Reshaping a minibinder for a Flavobacteriales hydrolase

Our target is an alpha/beta hydrolase family protein from Flavobacteriales.

Target sequence: MLPGLTGHSFGGYESNFIATQSDRFAAYLSGTGNSDIVSSYFNFNLNYLMPIFWRFETYQYRMHKPFSEDKQLYYDNNPIYNAEKVSAPMLLWTGMQDENIKWEETRSFYNALRRNKKPVIALFYRNEGHSLLNMDNNLDLSIRTLDWFNYFLKDDYSSSWIDQEIKKGAD

Starting minibinder: RRYLYVLTSKGLDYTLRTYDADDGKDDVDDDNLVQVIPFSLLEEADNVRMEVAKGFLFIIFKNPDDTLTWVFDIDNPS

Predicted structure:
Amino acid sequence: MLPGLTGHSFGGYESNFIATQSDRFAAYLSGTGNSDIVSSYFNFNLNYLMPIFWRFETYQYRMHKPFSEDKQLYYDNNPIYNAEKVSAPMLLWTGMQDENIKWEETRSFYNALRRNKKPVIALFYRNEGHSLLNMDNNLDLSIRTLDWFNYFLKDDYSSSWIDQEIKKGAD
Amino acid sequence: RRYLYVLTSKGLDYTLRTYDADDGKDDVDDDNLVQVIPFSLLEEADNVRMEVAKGFLFIIFKNPDDTLTWVFDIDNPS
Repeated sequence: MLPGLTGHSFGGYESNFIATQSDRFAAYLSGTGNSDIVSSYFNFNLNYLMPIFWRFETYQYRMHKPFSEDKQLYYDNNPIYNAEKVSAPMLLWTGMQDENIKWEETRSFYNALRRNKKPVIALFYRNEGHSLLNMDNNLDLSIRTLDWFNYFLKDDYSSSWIDQEIKKGAD
Repeated sequence: RRYLYVLTSKGLDYTLRTYDADDGKDDVDDDNLVQVIPFSLLEEADNVRMEVAKGFLFIIFKNPDDTLTWVFDIDNPS
């Protein structure tokens, strides 16, 4: 059985991107991850009142070039532009008050995956930011995470919330 | 059945080996080896650890602002 992959924040971006590039995983989970790095490149971090393009050029993503100097590099590393290549189910989650990585990126990636008829579910946690702080929400995410990997790694189809959502993209 | 999980690495390249531990927990050799899973990371991790819970093995790769976790089913190794 192929393994699952889960990540949060930059790890969420990695899970998103790996899902577009690899067939080595049976299921993915991505929390608060970038999925449209072109859009995010031009965003402003309200918590620090600073532009965030430096994050893509030098920090975690290490593109080493501004977007204007090598647009194709950004396109090739952008999960949403490669959504049609996803070959395994994805569970996405985000806090709707996330000021680091806007929740709209998760919404857009969900829509791109659905438009390409890929099995995907997205969880949007109200009144939560980049990390879940409410204990009930943390418990909910933990339970859904176990349900997700039981479903796709162990063929345990007892979770009706997965069955119902995964079938929405079919005819 | 009890299993022993051994994770080794060279740079970004990792190997997870699973051994059958029913005949002794300190006996890691080719006779007890039931599974070998090679894999590679995209970026070096500051910390790596393994956790077993709820019939899964989690291999957790952590950096200061980043966590990426590989999830393995351990009830049916293959």

Every structure and binding effect here is computed, and none is measured.

We begin with the binder's Pro38 to Trp, Phe56 to Trp and Asp66 to His. If these swaps are made, binding is likely to be poorer. Trp38 loses a backbone hydrogen bond to the target's Arg24. Trp56 still lies against the target's Phe149, Asn150, Leu153 and Lys154, but lets go of Leu146. His66 gains a hydrogen bond to the target's Gln60, apparently too little to compensate.

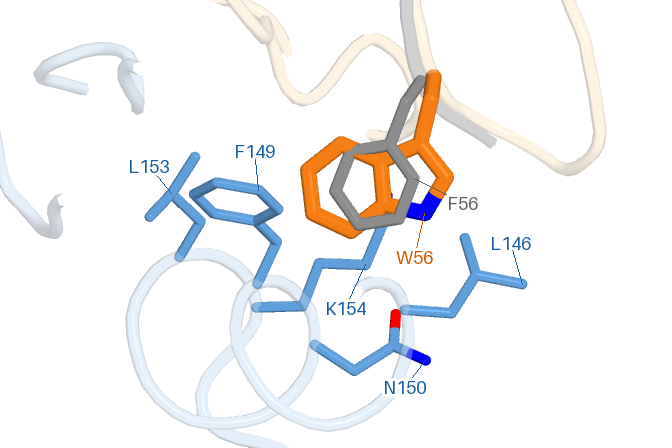
Phe56 to Trp beside target Leu146, Phe149 and Lys154, with the old side chain gray, the new one orange and target residues blue. Here and below, any dashes link polar atoms that lie close in one sampled model; the text goes by what most predictions agree on, which may be fewer bonds.

Here's what Glu43 to Ala, Gly55 to Ala and Phe56 to Gln do: they lower predicted affinity sharply. No reliable bound arrangement emerges, so we have no new contacts to inspect. Glu43 had a salt bridge to the target's Arg62, Gly55 a backbone hydrogen bond to its Lys154, and Phe56 covered a largely hydrophobic helical patch. Any of these swaps could be responsible.

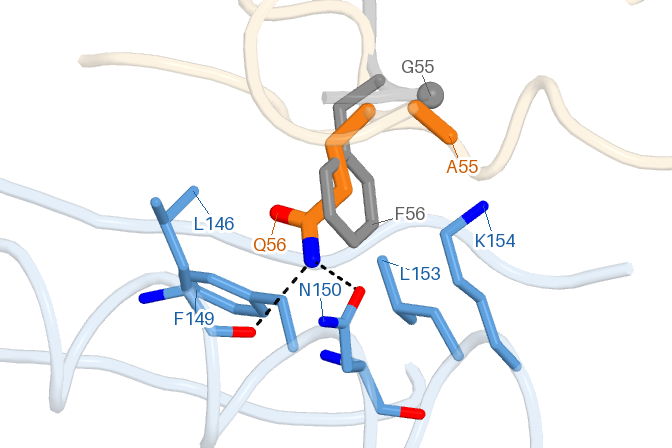
Phe56 to Gln and Gly55 to Ala near target Leu146, Phe149 and Lys154.

Next come Lys10 to Asp, Asp66 to Leu and Thr69 to Ile. There is reason to expect that they make binding weaker. Binder position 10 stays off the interface. Leu66 still touches the target's Phe10, and Ile69 keeps the strand-to-strand backbone pairing with its Thr6. The contacts don't explain the decline.

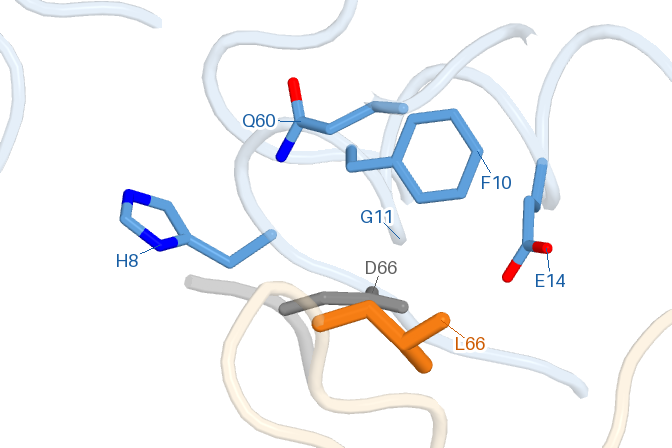
Asp66 to Leu near target Phe10, Glu14 and Gln60.

With Asp66 to Phe and Ile74 to Ala, predicted binding comes out stronger, and this becomes the running best. Phe66 offers an aromatic ring to the target's Phe10 and removes a negative charge near its Glu14, while Ala74 gives up a marginal contact with its Lys154. Leucine also removed that charge, in a round that fared worse, so charge relief is no guarantee, and we can't divide the credit.

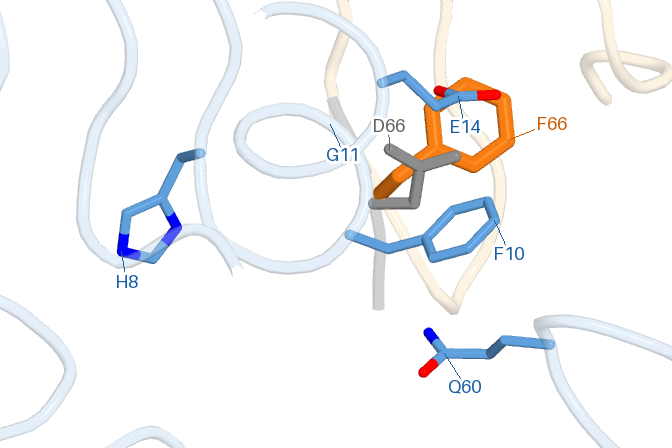
Asp66 to Phe near target Phe10, Gly11 and Glu14.

The variant with Leu42 to Lys and Asp75 to Asn should bind less tightly than the running best. In one binder loop, Leu42 rested against the target's Ile18, whereas lysine only grazes its Glu14. In another, neutral Asn75 cannot keep the salt bridge to the target's Lys154. Both losses plausibly matter.

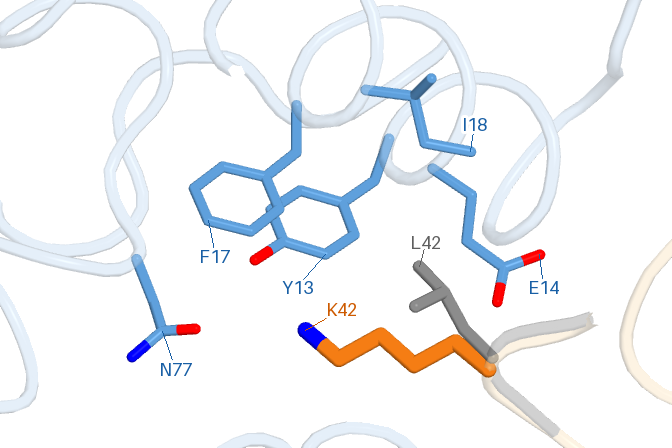
Leu42 to Lys near target Glu14, Phe17 and Ile18.

If Gly55 to Trp, Phe66 to Leu and Ser78 to Val are engineered in, the target is predicted to find this binder a much looser partner. Trp55 and Leu66 keep their predecessors' contacts, but Val78 loses a backbone hydrogen bond to the target's Met1, and the binder's Thr67 loses one to its His8. Replacing a flexible loop glycine may also strain the binder.

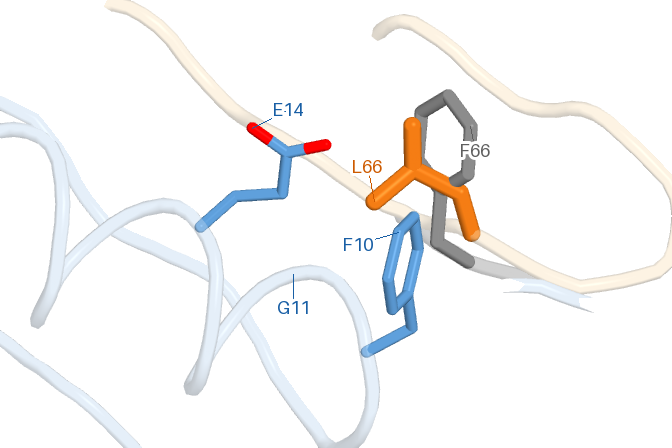
Phe66 to Leu near target Phe10, Gly11 and Glu14.

If we make Ile37 to Val, Phe58 to Trp and Trp70 to Tyr, binding is likely to be better, and we carry all three forward. Val37 stays off the interface. Tyr70 keeps the target's Leu5 and Phe25 but releases Pro3. Where Phe58 made no lasting contact, the larger Trp58 reaches from its strand to the target's Leu146 and Phe149. That added hydrophobic contact is the most plausible source of the gain.

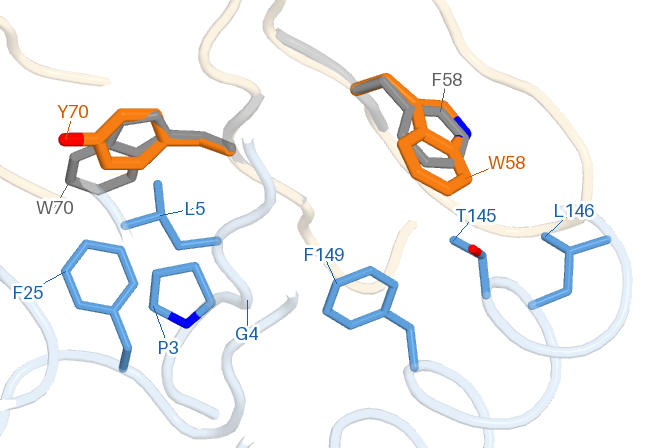
Trp70 to Tyr and Phe58 to Trp with target Leu5, Phe25, Leu146 and Phe149.

Here's what Asp65 to Trp and Asp73 to Tyr do: they lower expected affinity. Trp65 leans on the target's Tyr59 and Gln60 but forfeits the hydrogen bonds to both. Tyr73 still touches the target's Lys154, yet the binder's Asp75 loses its salt bridge there. Aromatic bulk seems a poor trade for these polar links.

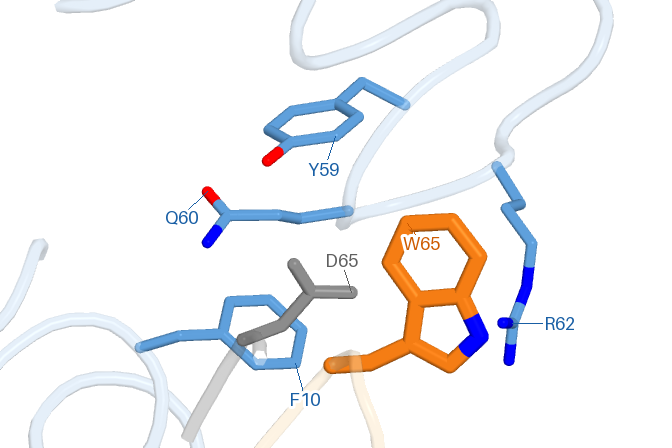
Asp65 to Trp near target Tyr59, Gln60 and Arg62.

Now take Glu43 to Arg and Phe66 to Asp. There is reason to expect that they make binding stronger, and they give us a new running best. Glu43, in a binder loop, paired with the target's Arg62 but sat near its negative Glu14. Arg43 instead forms a salt bridge with Glu14 and lies against the target's Phe10. The restored Asp66 touches the target's Ser9 and Phe10 and hydrogen-bonds to its Gln60. It is again close to Glu14, but the arginine may now offset that repulsion.

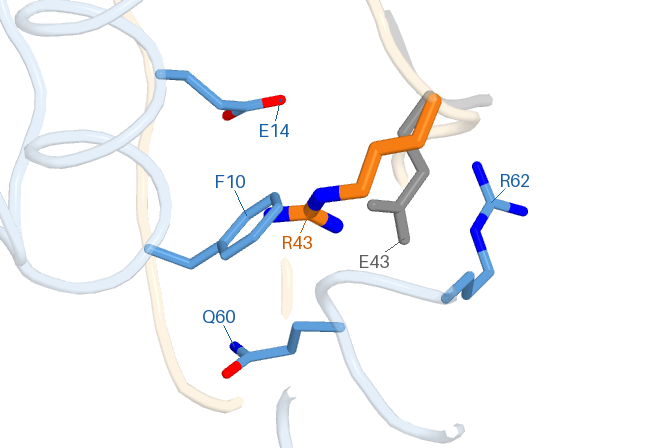
Glu43 to Arg near target Phe10, Glu14 and Arg62.

With Lys54 to Glu and Phe56 to Leu, predicted binding comes out about equal to the running best, which we keep. Glu54 still touches the target's Leu146. Leu56 withdraws from the helical patch except for the target's Lys154, and the binder's Asp73 loses its salt bridge to that lysine. The cost is surprisingly small, perhaps because the binder's Trp58 also covers the patch.

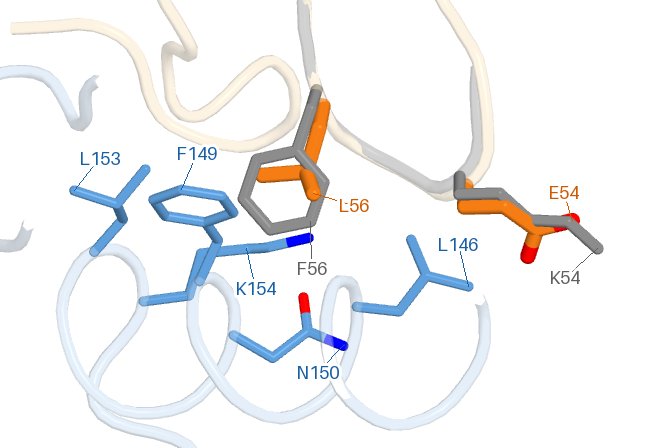
Phe56 to Leu and Lys54 to Glu near target Leu146, Phe149 and Lys154.

The variant with Pro38 to Arg and Val71 to Ile should bind about as well as the running best, so neither swap is kept. Ile71 preserves backbone pairing with the target's Gly4, and its extra carbon reaches the target's Thr6. However, Arg38 drops the hydrogen bond to the target's Arg24, and the binder's Trp58 slips off Phe149. Gains and losses may cancel.

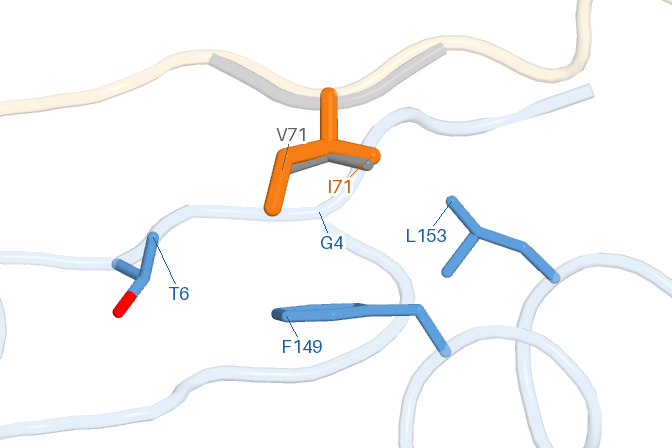
Val71 to Ile among target Gly4, Thr6, Phe149 and Leu153.

If Arg43 to Met, Trp58 to Gln and Tyr70 to Met are engineered in, the target will probably find a looser partner. Met43 keeps the target's Phe10 but cannot form the Glu14 salt bridge. Gln58 leaves the hydrophobic patch, and Met70 trades the target's Leu5 for Pro3. The binder's Thr67 also comes unpaired from the target's His8. This fits useful roles for Arg43 and Trp58, without isolating either.

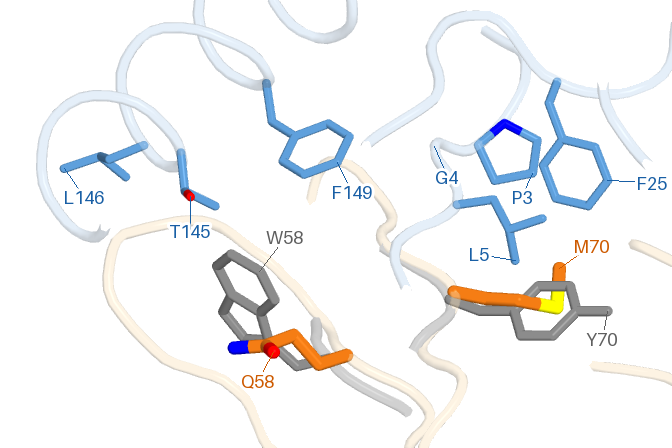
Tyr70 to Met and Trp58 to Gln with target Pro3, Phe25, Leu146 and Phe149.

If Phe72 to Tyr and Asp73 to Glu are made, binding is likely to be poorer. Tyr72 sits against the target's Pro3 as before. Glu73 keeps the negative charge, yet neither it nor the binder's Asp75 now forms a salt bridge with the target's Lys154. Side-chain length seems to matter here along with charge.

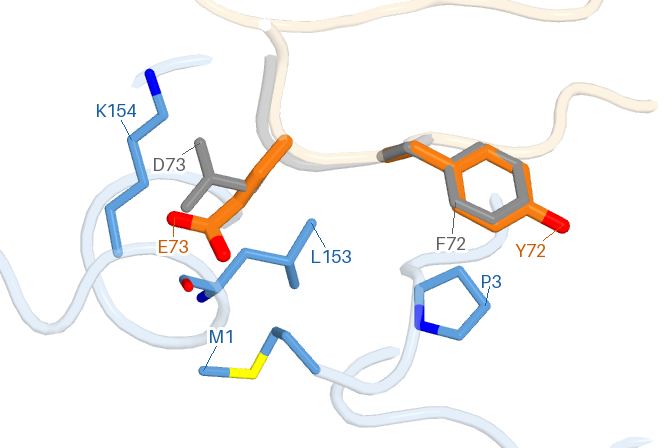
Asp73 to Glu and Phe72 to Tyr near target Pro3 and Lys154.

Here's what Asp65 to Leu and Asp75 to Tyr do: they lower predicted affinity substantially. Leu65 touches the target's Tyr59 and Gln60, with a backbone hydrogen bond to the latter, but loses the bond to Tyr59. Tyr75 abandons the target's Lys154. The binder's Asp66 and Thr67 also lose their hydrogen bonds to the target's Gln60 and His8, which suggests the disturbance spreads along the strand.

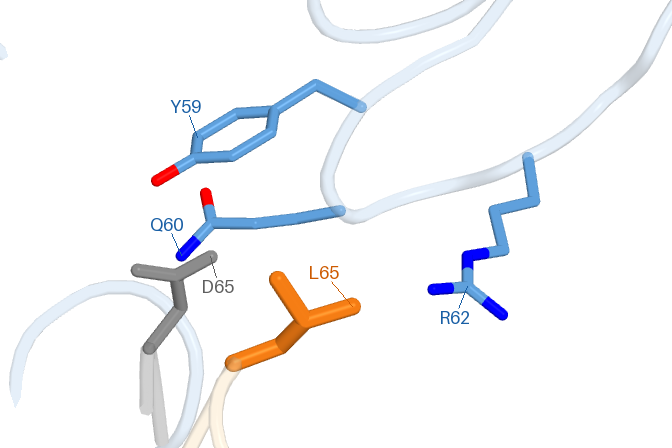
Asp65 to Leu near target Tyr59 and Gln60, with the old binder laid onto the new pose.

There is reason to expect that Asp65 to Gln and Leu68 to Glu make binding weaker. Gln65 gives up the hydrogen bond to the target's Tyr59. Leu68 nestled against the target's Leu5, Gly11 and Glu14. Glutamate there gains a hydrogen bond to the target's Ser15, but brings negative charge beside Glu14, probably a bad bargain.

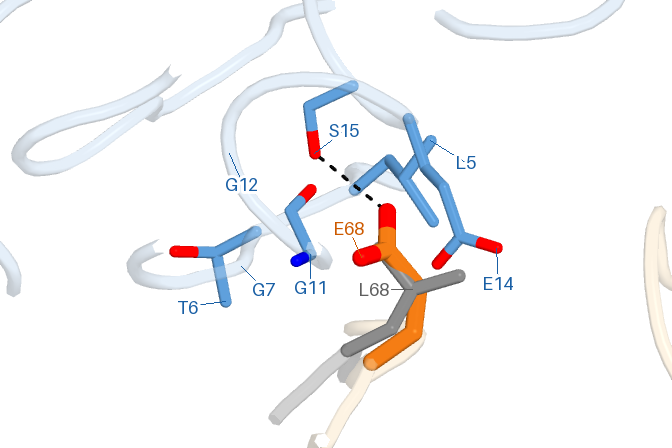
Leu68 to Glu among target Leu5, Gly11, Glu14 and Ser15.

With Tyr5 to Phe and Thr67 to Ser, predicted binding comes out about equal to the running best, which stays. Binder position 5 is off the interface. Ser67 pairs with the target's His8 through its backbone, as threonine did, so the missing methyl group appears to matter little.

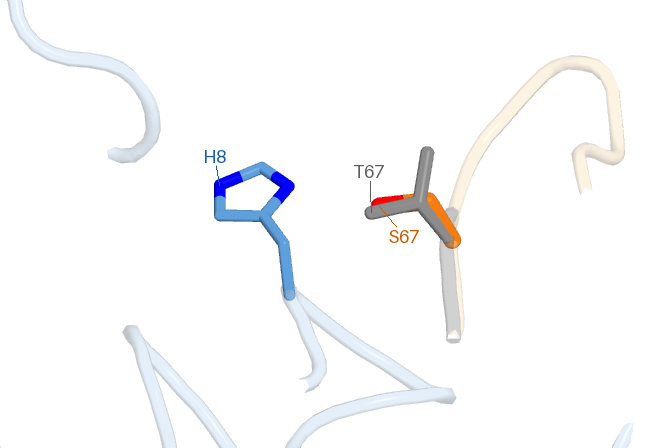
Thr67 to Ser beside target His8.

Our overall best carries Ile37 to Val, Glu43 to Arg, Phe58 to Trp, Trp70 to Tyr and Ile74 to Ala, with Asp66 back as it began. It is predicted to bind far better than the start, with a confidently modelled interface.

Its sequence: RRYLYVLTSKGLDYTLRTYDADDGKDDVDDDNLVQVVPFSLLREADNVRMEVAKGFLWIIFKNPDDTLTYVFDADNPS

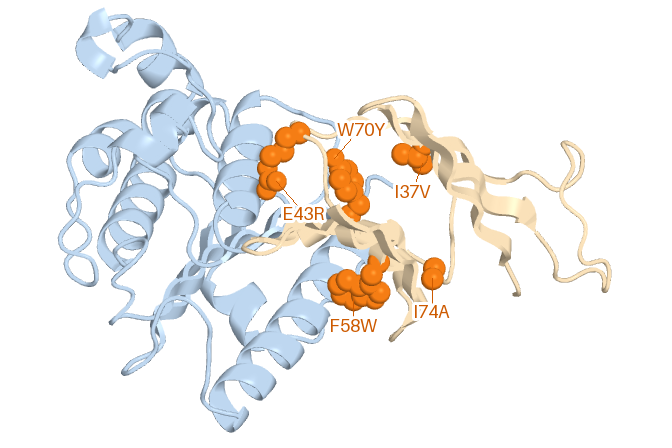
The whole complex, target pale blue and binder pale orange, with side chains that differ from the start as orange spheres.

So what does this target want? The predictions favor a binder strand whose backbone, at positions 67, 69 and 71, pairs with the target's His8, Thr6 and Gly4. Around it they favor hydrophobic side chains: Leu68 and Tyr70 at the target's Leu5, Leu42 at its Ile18, and Trp58, Phe56 and Val71 over its Phe149 helix. Leucine at 56 and isoleucine at 71 appear tolerable.

They also favor well-placed charges: Arg43 facing the target's Glu14, Asp65 and Asp66 hydrogen-bonding to its Tyr59 and Gln60, and short aspartates at 73 and 75 beside its Lys154. They discourage an acid at binder position 68, replacing Gly55 or Asp65, and breaking the Asp75 salt bridge or the pairing with the target's His8. Since the swaps always came in groups, each single-position preference remains an inference.